Minibinder against the cupin domain-containing protein from Acidobacteriota

The target is a cupin domain-containing protein from Acidobacteriota.

Target sequence: MKFTLEEFLAKLPSPADEKWKGGVWDVEALRKKNVSLVFFAPRGTDYQTFHDEDEFYFIIRGWGELTIDDKTFSCETGDAFFVPAKVSHHFENFTDDFATWAIFF

Starting binder sequence: GLPLPNLSPAAKELLEDIEEVFEILLEIIANSGDQKSAKKLKKFVKKLRSGKPFVLAIVAERDAAQQKSKKKKKKGKKKKGKNRRRRRRRRR

Here is the predicted structure of the unmutated complex.
């Protein structure tokens, strides 16, 4: 089955909620028993905090910054990051076309 | 580091699922056709490949910890209620 970036961009955003006041800018593309693949293209403010899963981010468009705990990293297309379970993190100062794939496990 | 050949069945399943998802992600990137950065696509592929040995280490470490926990855990644990309002707010 063929998946394209354009298809996932077209699904976003989902309606805003209490946490994601600017809309929900992620969508789950695939889930295995203990692994999920999520397209995340944050806009405005990334309100995330932490989660129980280990996570890889793969930056596929644009550039910005990723703060993991107390360290901030610049990120650009082609970069990858590992975020250990329960570690607080968020993107900021990102371009209008910023997009990532996240793998949770 | 060397892969641990003695992974539990659960750990092997997890590793297989992660590797399959990595392959699907690689396919998605290859199909996107964005010529903005062919050089950056090559960097993506390289990063994804280098991540596989790291993932094995994480899974093996988790597996080893679970085996230690099994040896220590002997408490009678009652089944919990089913009201699982875990607030599934999307990956966070």
């Amino acid at each position: 089955m063929k998946f394209t970036l354009e298809e996932f961009l077209a699904k976003l955003p989902s309606p805003a909620d209490e946490k994601w006041k600017g809309g929900v800018w992620d969508v789950e593309a695939l889930r295995k028993k203990n692994v999920s693949l999520v397209f995340f293209a944050p806009r405005g403010t990334d309100y995330q905090t932490f989660h129980d899963e280990d996570e890889f981010y793969f930056i596929i468009r644009g550039w910005g910054e990723l703060t993991i705990d107390d360290k901030t990293f610049s990120c650009e297309t082609g970069d990858a990051f590992f975020v250990p379970a329960k570690v607080s993190h968020h993107f900021e100062n990102f371009t209008d076309d910023f997009a990532t794939w996240a793998i949770f496990f | 580091g060397l892969p641990l050949p003695n992974l539990s069945p659960a750990a092997k399943e997890l590793l297989e699922d992660i590797e399959e998802v990595f392959e699907i992600l690689l396919e998605i990137i290859a199909n996107s056709g964005d010529q903005k950065s062919a050089k950056k696509l090559k960097k993506f592929v390289k990063k994804l490949r280098s991540g596989k040995p790291f993932v094995l280490a994480i899974v093996a470490e988790r597996d080893a910890a679970q085996q230690k926990s099994k040896k220590k855990k002997k408490k009678g644990k009652k089944k919990k209620g089913k009201n699982r309002r875990r607030r599934r707010r999307r990956r966070r």

Nothing here was measured: the structures and the outcomes alike are computer predictions.

The first step combined E13D, E27W, K40P and R89Y. In the parent sequence, binder Glu13 on the first helix formed a salt bridge with target Lys33, and Lys40 on the second helix grazed target Thr77 and Gly78. Glu27, on the first helix, and Arg89, in the C-terminal tail, had no lasting contact. The prediction put the variant about level, so the parent sequence was kept. The binder shifted slightly: Asp13 now only brushed Lys33, Trp27 packed against target Phe3, Pro40 skimmed Gly78, and Tyr89 came near target Lys19. Asp is shorter than Glu, which may explain the looser approach to Lys33, while the new aromatic contact at Phe3 may have made up for it.

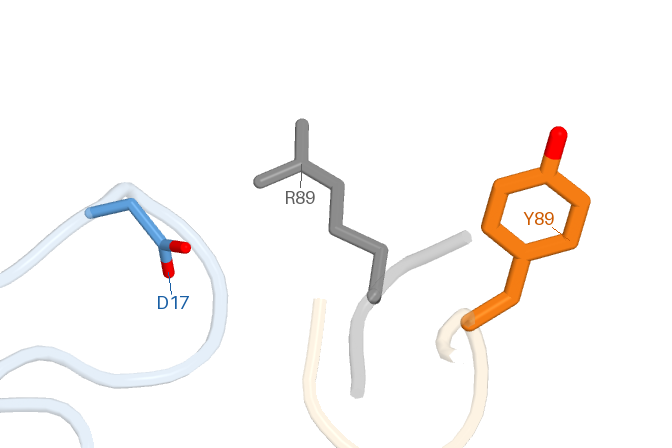
R89Y, with the old side chain in gray, the new one in orange and target Asp17 in blue. Each close-up shows one of several predicted models, with close polar atoms joined by dashes; the text follows the consensus of the predictions, so the two can differ.

The next step made the substitutions E13H, L48K and R88Y. Glu13 was again the residue paired with target Lys33; Leu48, on the second helix, and Arg88, in the tail, had no settled partner. The variant came out far behind in the prediction, and the parent sequence stayed. The model found no binding arrangement it could trust, so there are no new contacts to read. Histidine is mostly uncharged near neutral pH, so it probably gave up much of the attraction to Lys33, though the three substitutions were not separated.

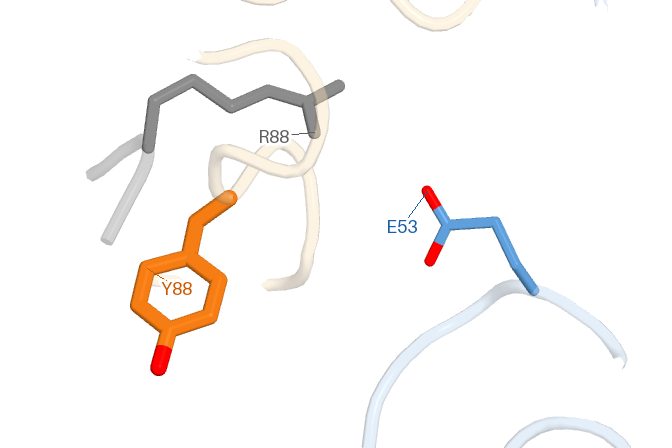
R88Y, laid onto the earlier design's pose, with target Glu53.

D17Q, E20V and K43G followed. On the first helix, binder Asp17 packed against target Lys32 and Val35, and Glu20 both packed against Lys32 and formed a salt bridge with it. Lys43, on the second helix, was not in contact. The predicted effect was strongly negative, and the parent sequence was retained. Again no reliable arrangement emerged. Two negative charges had been removed opposite a pair of target lysines, a plausible cause, but K43G came along with them.

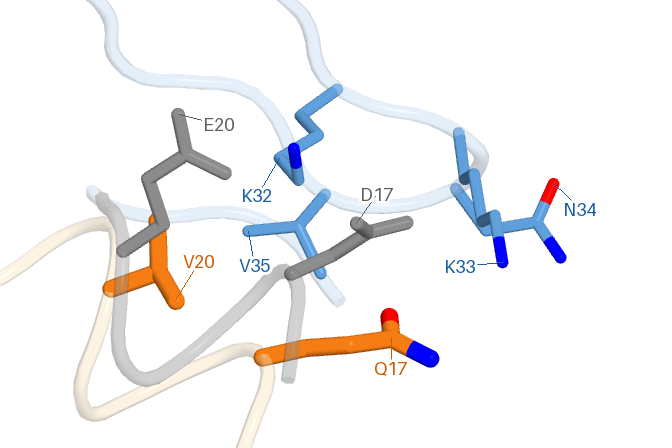
D17Q and E20V, with target Lys32, Lys33, Asn34 and Val35.

The fourth step brought together L14F, F22V, K40Y and R62V. Binder Leu14 lightly touched target Asn34, Val35 and Phe105, while Phe22 packed against Phe56 and Ile103. Lys40 grazed Thr77 and Gly78. Arg62, on the third helix, made a salt bridge with target Asp54 and a hydrogen bond to the backbone of Phe105. This variant fell far behind in the prediction, leaving the parent sequence in place. The model could not place the binder with confidence. Valine at position 62 has no charge to offer Asp54, which may have contributed, but four changes at once leave the blame shared.

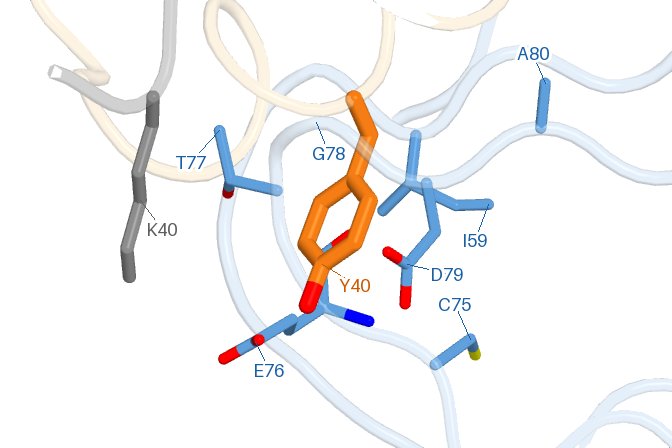
K40Y, laid onto the earlier design's pose, with target Ile59, Cys75, Glu76, Thr77, Gly78, Asp79 and Ala80.

E13W, N31W, D34N and R92Y were tried next. Glu13 held target Lys33, and Asn31, near the end of the first helix, packed against target Lys2. Asp34, in the loop that follows, and Arg92, at the C-terminus, were free of the target. The variant came out far behind, and the parent sequence carried on. No dependable pose was predicted. Tryptophan at position 13 cannot form the salt bridge with Lys33, which is one likely factor among the four.

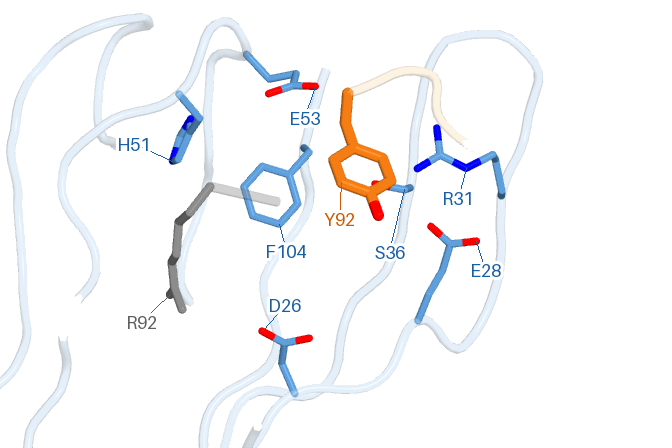
R92Y, laid onto the earlier design's pose, with target Asp26, Glu28, Arg31, Ser36, His51, Glu53 and Phe104.

In the following step the substitutions were F22A, K40S and R62L. The old residues were Phe22, against target Phe56 and Ile103; Lys40, skimming Thr77 and Gly78; and Arg62, bound to Asp54 and the backbone of Phe105. The predicted effect was negative, and the parent sequence was kept. The binder shifted. Ala22 only brushed Ile103, Ser40 hydrogen-bonded to the backbone of Gly78, and Leu62 packed against Phe105. Binder Leu14 and Asp17 gained contacts with target Asn34, but Glu20 stopped packing against Lys32 and Val55 left Phe56. Alanine is probably too small to fill the space Phe22 had occupied.

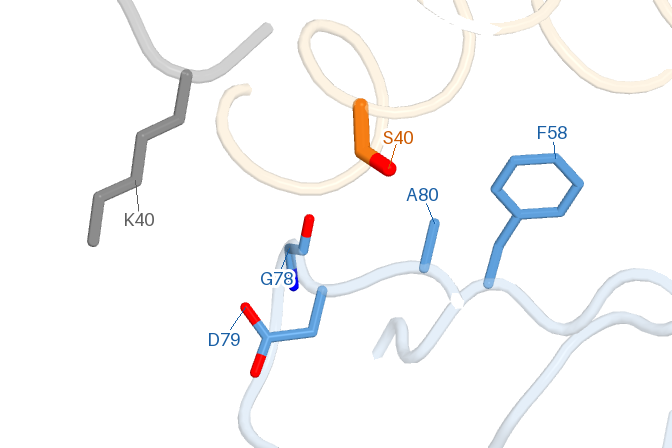
K40S, with the old binder laid onto the new pose, and target Phe58, Gly78, Asp79 and Ala80.

The seventh step joined E13D, F22R and I24Y. Besides Glu13 and Phe22, with the contacts already described, it altered Ile24, which sat against target Leu30 from the first helix. The variant came out behind in the prediction, so the parent sequence remained. Asp13 kept the salt bridge with Lys33 this time, and Tyr24 reached target Phe3, Phe8, Ala29, Leu30 and Leu37, with a hydrogen bond to the backbone of Ala29. Arg22, however, lost all lasting contact, and binder Ile18 left Phe105 as the pose shifted. A charged side chain is likely a poor match for the apolar Phe56 and Ile103.

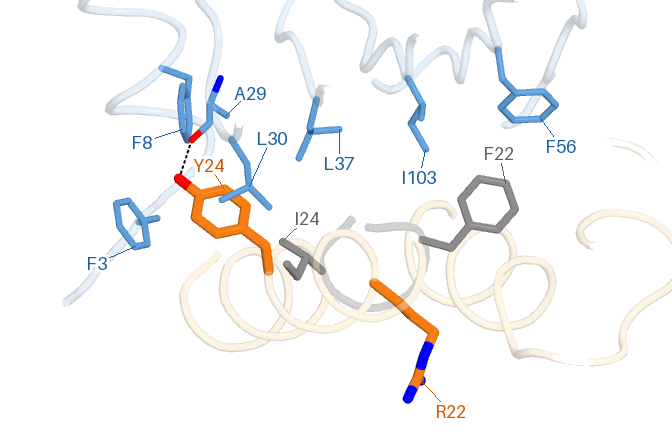
I24Y and F22R, with target Phe3, Phe8, Ala29, Leu30, Leu37, Phe56 and Ile103.

E27M, F44L, R90T and R91W changed four residues that had no stable contact with the target: Glu27 on the first helix, Phe44 on the second, and Arg90 and Arg91 in the tail. The variant was nonetheless far behind in the prediction, and the parent sequence was kept. The model gave no trustworthy arrangement, and the contacts offer no explanation.

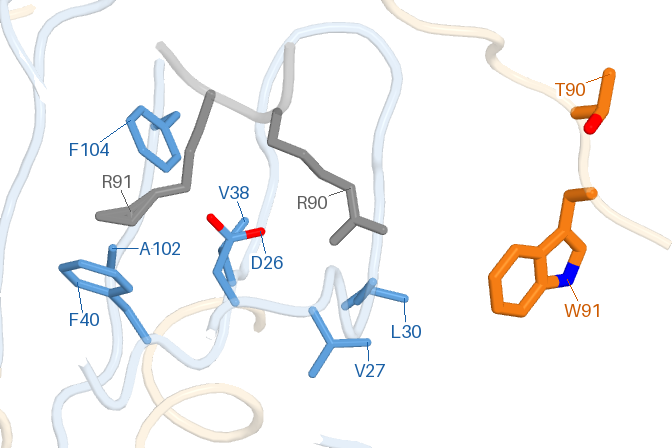
R91W and R90T, laid onto the earlier design's pose, with target Asp26, Val27, Leu30, Val38, Phe40, Ala102 and Phe104.

Then came I29P, I58M and R91L. Binder Ile29 on the first helix packed against target Ile60, Ile58 on the third helix packed against Phe82 and Phe105, and Arg91 was unengaged. The predicted effect was negative, and the parent sequence held its place. Met58 kept both partners and added Phe56, Leu91 brushed Asp52, and Leu14 and Asp17 gained contacts with target Asn34 as the binder moved. Pro29 touched nothing lasting, so the loss of apolar packing on Ile60 may have outweighed these gains.

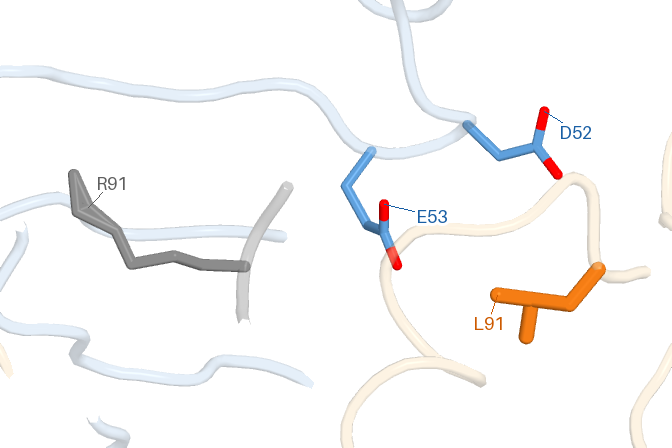
R91L, with the old binder laid onto the new pose, and target Asp52 and Glu53.

The tenth step held K42Q, F54E and D63N. Binder Phe54, at the start of the third helix, packed against target Phe56 and Phe82; Lys42 and Asp63 had no firm contact. The prediction came out about even, and the parent sequence was not replaced. Glu54 lost the aromatic packing, and binder Val55 and Ile58 also gave up contacts. In return, Asn63 hydrogen-bonded to target Asp54 and to the backbone of Phe105, Val59 reached the same two residues, and Ser37 met Phe58. Neutral Asn should sit beside Asp54 more easily than negative Asp, which may have helped balance the losses.

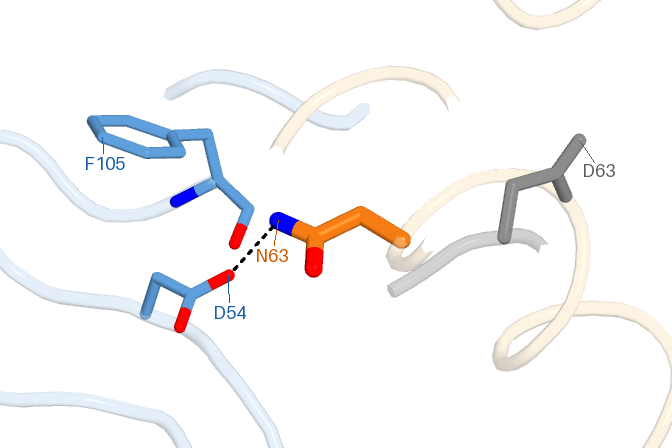
D63N, with the old binder laid onto the new pose, and target Asp54 and Phe105.

L14V, L25V and N31Y were the next substitutions, all on the first helix. Leu14 lightly touched target Asn34, Val35 and Phe105; Leu25 packed against Trp101; Asn31 packed against Lys2. The variant came out behind, and the parent sequence stayed. Tyr31 kept Lys2, but Val14 lost its contacts and Val25 met Leu37 instead of Trp101. Valine is smaller than leucine, so it probably filled these two places less well.

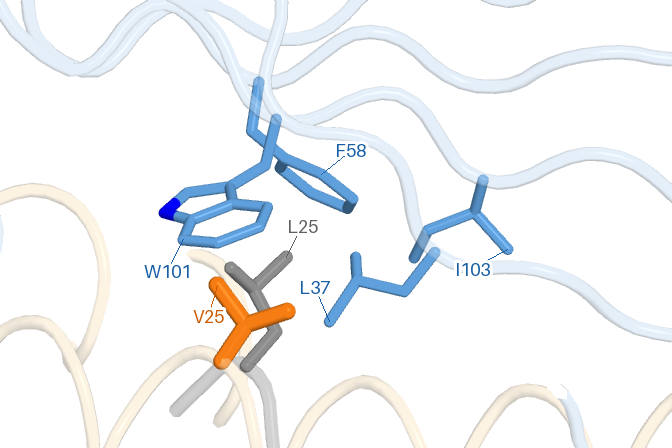
L25V, with target Leu37, Phe58, Trp101 and Ile103.

Another step paired L48K with R62K and R90M. Arg62 was the residue bound to target Asp54 and the backbone of Phe105; Leu48 and Arg90 had no lasting contact. The predicted effect was strongly negative, and the parent sequence was kept. No pose could be relied on. Lysine keeps the positive charge at position 62, so loss of charge there cannot be the reason. L48K had also been part of an earlier step that fell far behind, which makes it a suspect but no more.

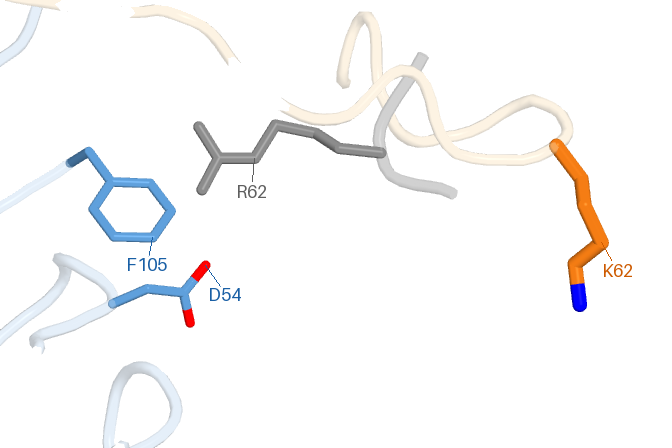
R62K, laid onto the earlier design's pose, with target Asp54 and Phe105.

The step after that made L4V, F44E and F54D. Leu4, in the N-terminal loop, and Phe44 were out of contact, while Phe54 packed against target Phe56 and Phe82. The variant came out ahead in the prediction and became the new parent sequence. Asp54 of the binder made no lasting contact, and neither did Val4, but Glu44 packed against target Ala80. With a shift in pose, Lys40 formed a salt bridge with target Asp79, Leu41 reached Gly78 and Val45 reached Phe58. The new pairing of opposite charges at Asp79 may have helped, though no single substitution can be credited.

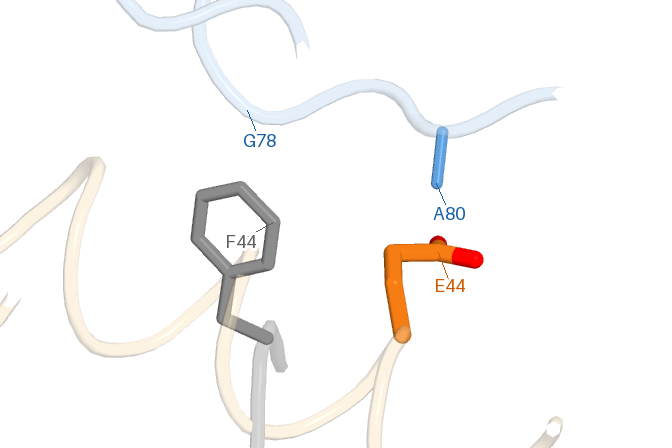
F44E, with the old binder laid onto the new pose, and target Gly78 and Ala80.

On this new parent sequence, V21I, L25E, L48E and R92G were introduced. Val21 packed against target Lys32, Val35, Leu37 and Ile103; Leu25 against Phe58 and Trp101; and Leu48, now engaged, against Phe56 and Phe58. Arg92 grazed Trp20. The variant finished far behind in the prediction, and the parent sequence was unchanged. The model lost any clear arrangement. Two acids had been placed where leucines met aromatic residues, a likely mismatch of polarity.

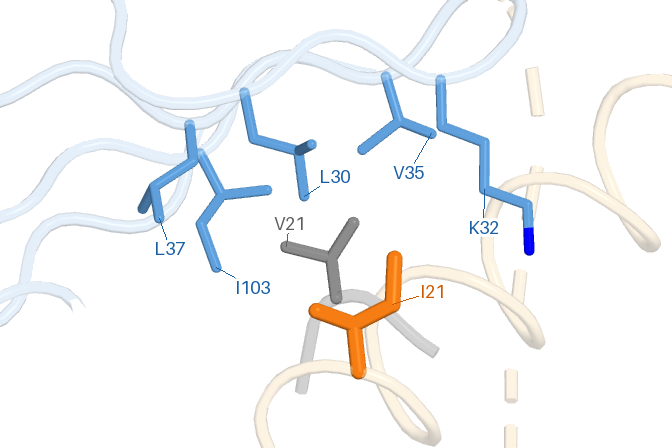
V21I, with target Leu30, Lys32, Val35, Leu37 and Ile103.

L14N, I28V and R92D came next. Leu14 skimmed target Val35 and Phe105, Ile28 on the first helix packed against Phe3 and Trp101, and Arg92 brushed Trp20. The predicted effect was negative, and the parent sequence was retained. The binder took up a different pose, in which Asn14 only grazed Val35, Val28 kept its partners and added Met1, and Asp92 touched nothing lasting. Polar Asn is probably a weaker match than Leu for Val35 and Phe105.

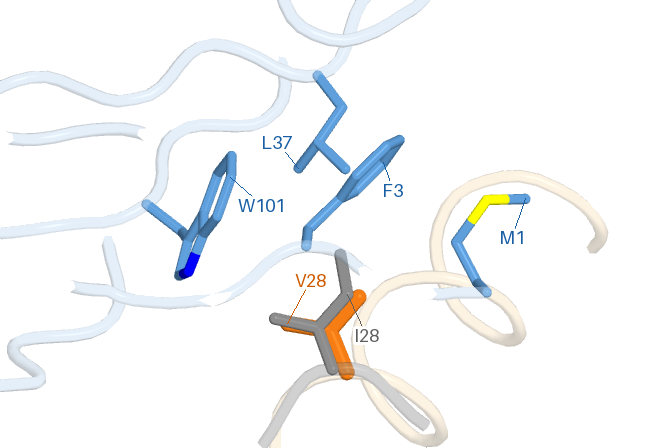
I28V, with target Met1, Phe3, Leu37 and Trp101.

The sixteenth step contained I18L, K46R and I58T. Binder Ile18 packed against target Val35 and Phe105, Ile58 against Phe56, Phe82 and Phe105, and Lys46 on the second helix faced away. The variant came out behind, and the parent sequence stood. Leu18 kept both partners and Arg46 remained free, while Thr58 merely brushed Asp54 and Phe82. A crowding of like charges between binder Arg87 and target Arg31 was also relieved. Thr58 seems to have given up apolar packing without gaining a firm polar contact in exchange.

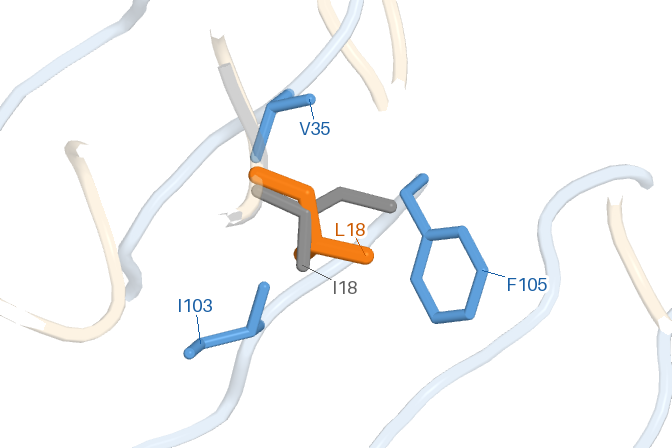
I18L, with target Val35, Ile103 and Phe105.

I18L returned in the following step, now with S37A, I58S and R89K. Ile18 and Ile58 had the contacts just described, Ser37 at the start of the second helix grazed target Thr77 and Gly78, and Arg89 brushed Lys19 and Trp20. This variant came out ahead in the prediction and became the parent sequence. Leu18 added Phe56 to its partners, Ala37 behaved like Ser37, and Lys89 packed against Val24. Ser58 hydrogen-bonded to target Asp54 and still packed against Phe82. Leu14 packed more firmly against Asn34 and Val35, though Val21 let go of Lys32 and Leu37. The small, polar Ser58 may have suited the space beside Asp54, but the step does not isolate it.

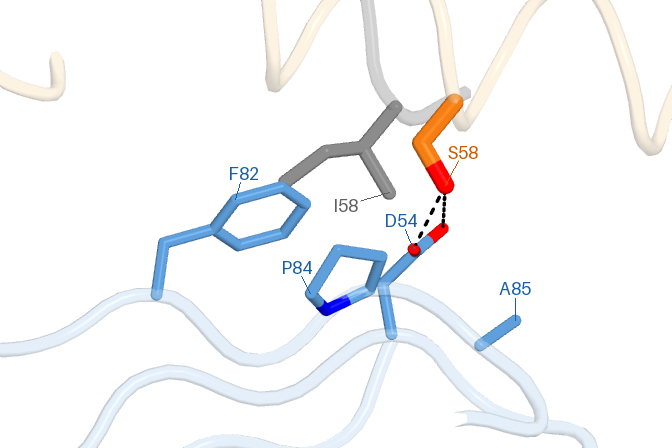
I58S, with the old binder laid onto the new pose, and target Asp54, Phe82, Pro84 and Ala85.

L14Y, L41M and R90T were then made together. Leu14 packed against target Asn34, Val35 and Phe105, Leu41 on the second helix against Phe58, Ile60 and Gly78, and Arg90 was unengaged. The variant was far behind in the prediction, so the parent sequence remained. Met41 kept every partner and Thr90 stayed free, but Tyr14 lost Val35. Elsewhere Val55 left Phe56, Ser58 left Phe82 and Arg62 stopped packing against Asp54, while Val21 gained Leu37. The bulkier Tyr14 may have disturbed the fit, although these contacts hardly account for so large a drop.

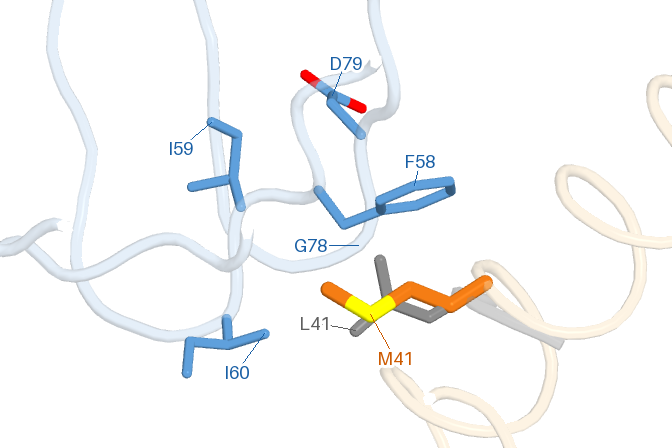
L41M, with target Phe58, Ile59, Ile60, Gly78 and Asp79.

The last step put L14Y and R90T together with S58A and R86A. Ser58 held target Asp54 and Phe82, Leu14 had the same three partners as before, and Arg86 and Arg90 in the tail had none. The predicted effect was again strongly negative, and the parent sequence was kept. Tyr14 hydrogen-bonded to the backbone of Asn34 but lost Val35, Ala86 grazed Phe50, and Thr90 packed against Trp20. Ala58 made no lasting contact, and Arg62 lost its packing on Asp54 and its hydrogen bond to the backbone of Phe105. Alanine cannot replace the side-chain hydrogen bond of Ser58, a likely part of the loss.

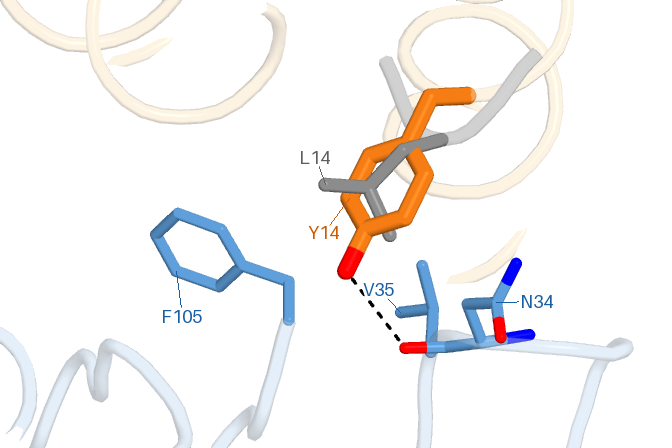
L14Y, with target Asn34, Val35 and Phe105.

The best design overall was therefore the one made by I18L, S37A, I58S and R89K on top of L4V, F44E and F54D. It was predicted to be far ahead of the starting sequence, with a confidently modelled interface.

Final binder sequence: GLPVPNLSPAAKELLEDLEEVFEILLEIIANSGDQKAAKKLKKEVKKLRSGKPDVLASVAERDAAQQKSKKKKKKGKKKKGKNRRRRRKRRR

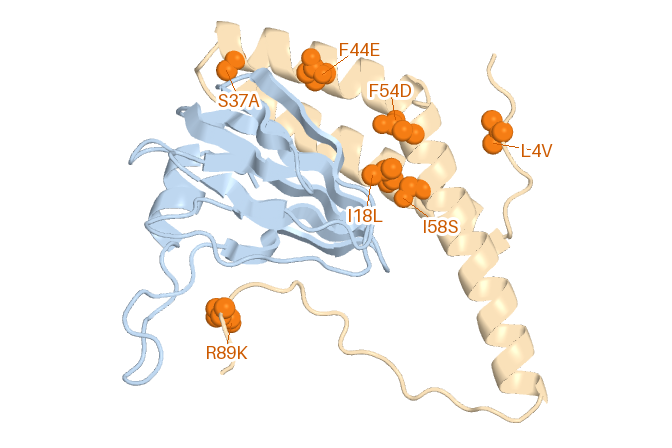
The whole final complex, with the target in pale blue, the binder in pale orange and the side chains that differ from the start as orange spheres.

Taken together, the predictions favor a first helix with two kinds of side chain. Acids at Glu13, Asp17 and Glu20 face target Lys32 and Lys33. Swapping them for neutral or mostly neutral residues always came with a large predicted loss, while Asp at position 13 was tolerated at least once. Beside them, apolar residues at 14, 18, 21, 22, 25 and 28 cover target Val35, Phe56, Trp101, Ile103 and Phe105. Leucine looks best at 14, since Phe, Val, Asn and Tyr all came in steps that fell behind, and a large aromatic looks best at 22, where Val, Ala and Arg did no better.

On the second helix, Leu41, Val45 and Leu48 supply apolar contacts to target Phe58 and its neighbors, and charged residues at 48 are best avoided. Lys40 and Glu44 sit near target Thr77, Gly78 and Ala80. On the third helix, Arg62 is the natural partner for target Asp54, and no replacement, not even Lys, came out ahead. Ser58 suits the same corner better than Thr or Ala appeared to, and position 54 does not need its original Phe. Tail changes are hard to judge, because they were never tested alone. Nearly every step mixed several substitutions, so these preferences are leads to test one at a time, not settled rules.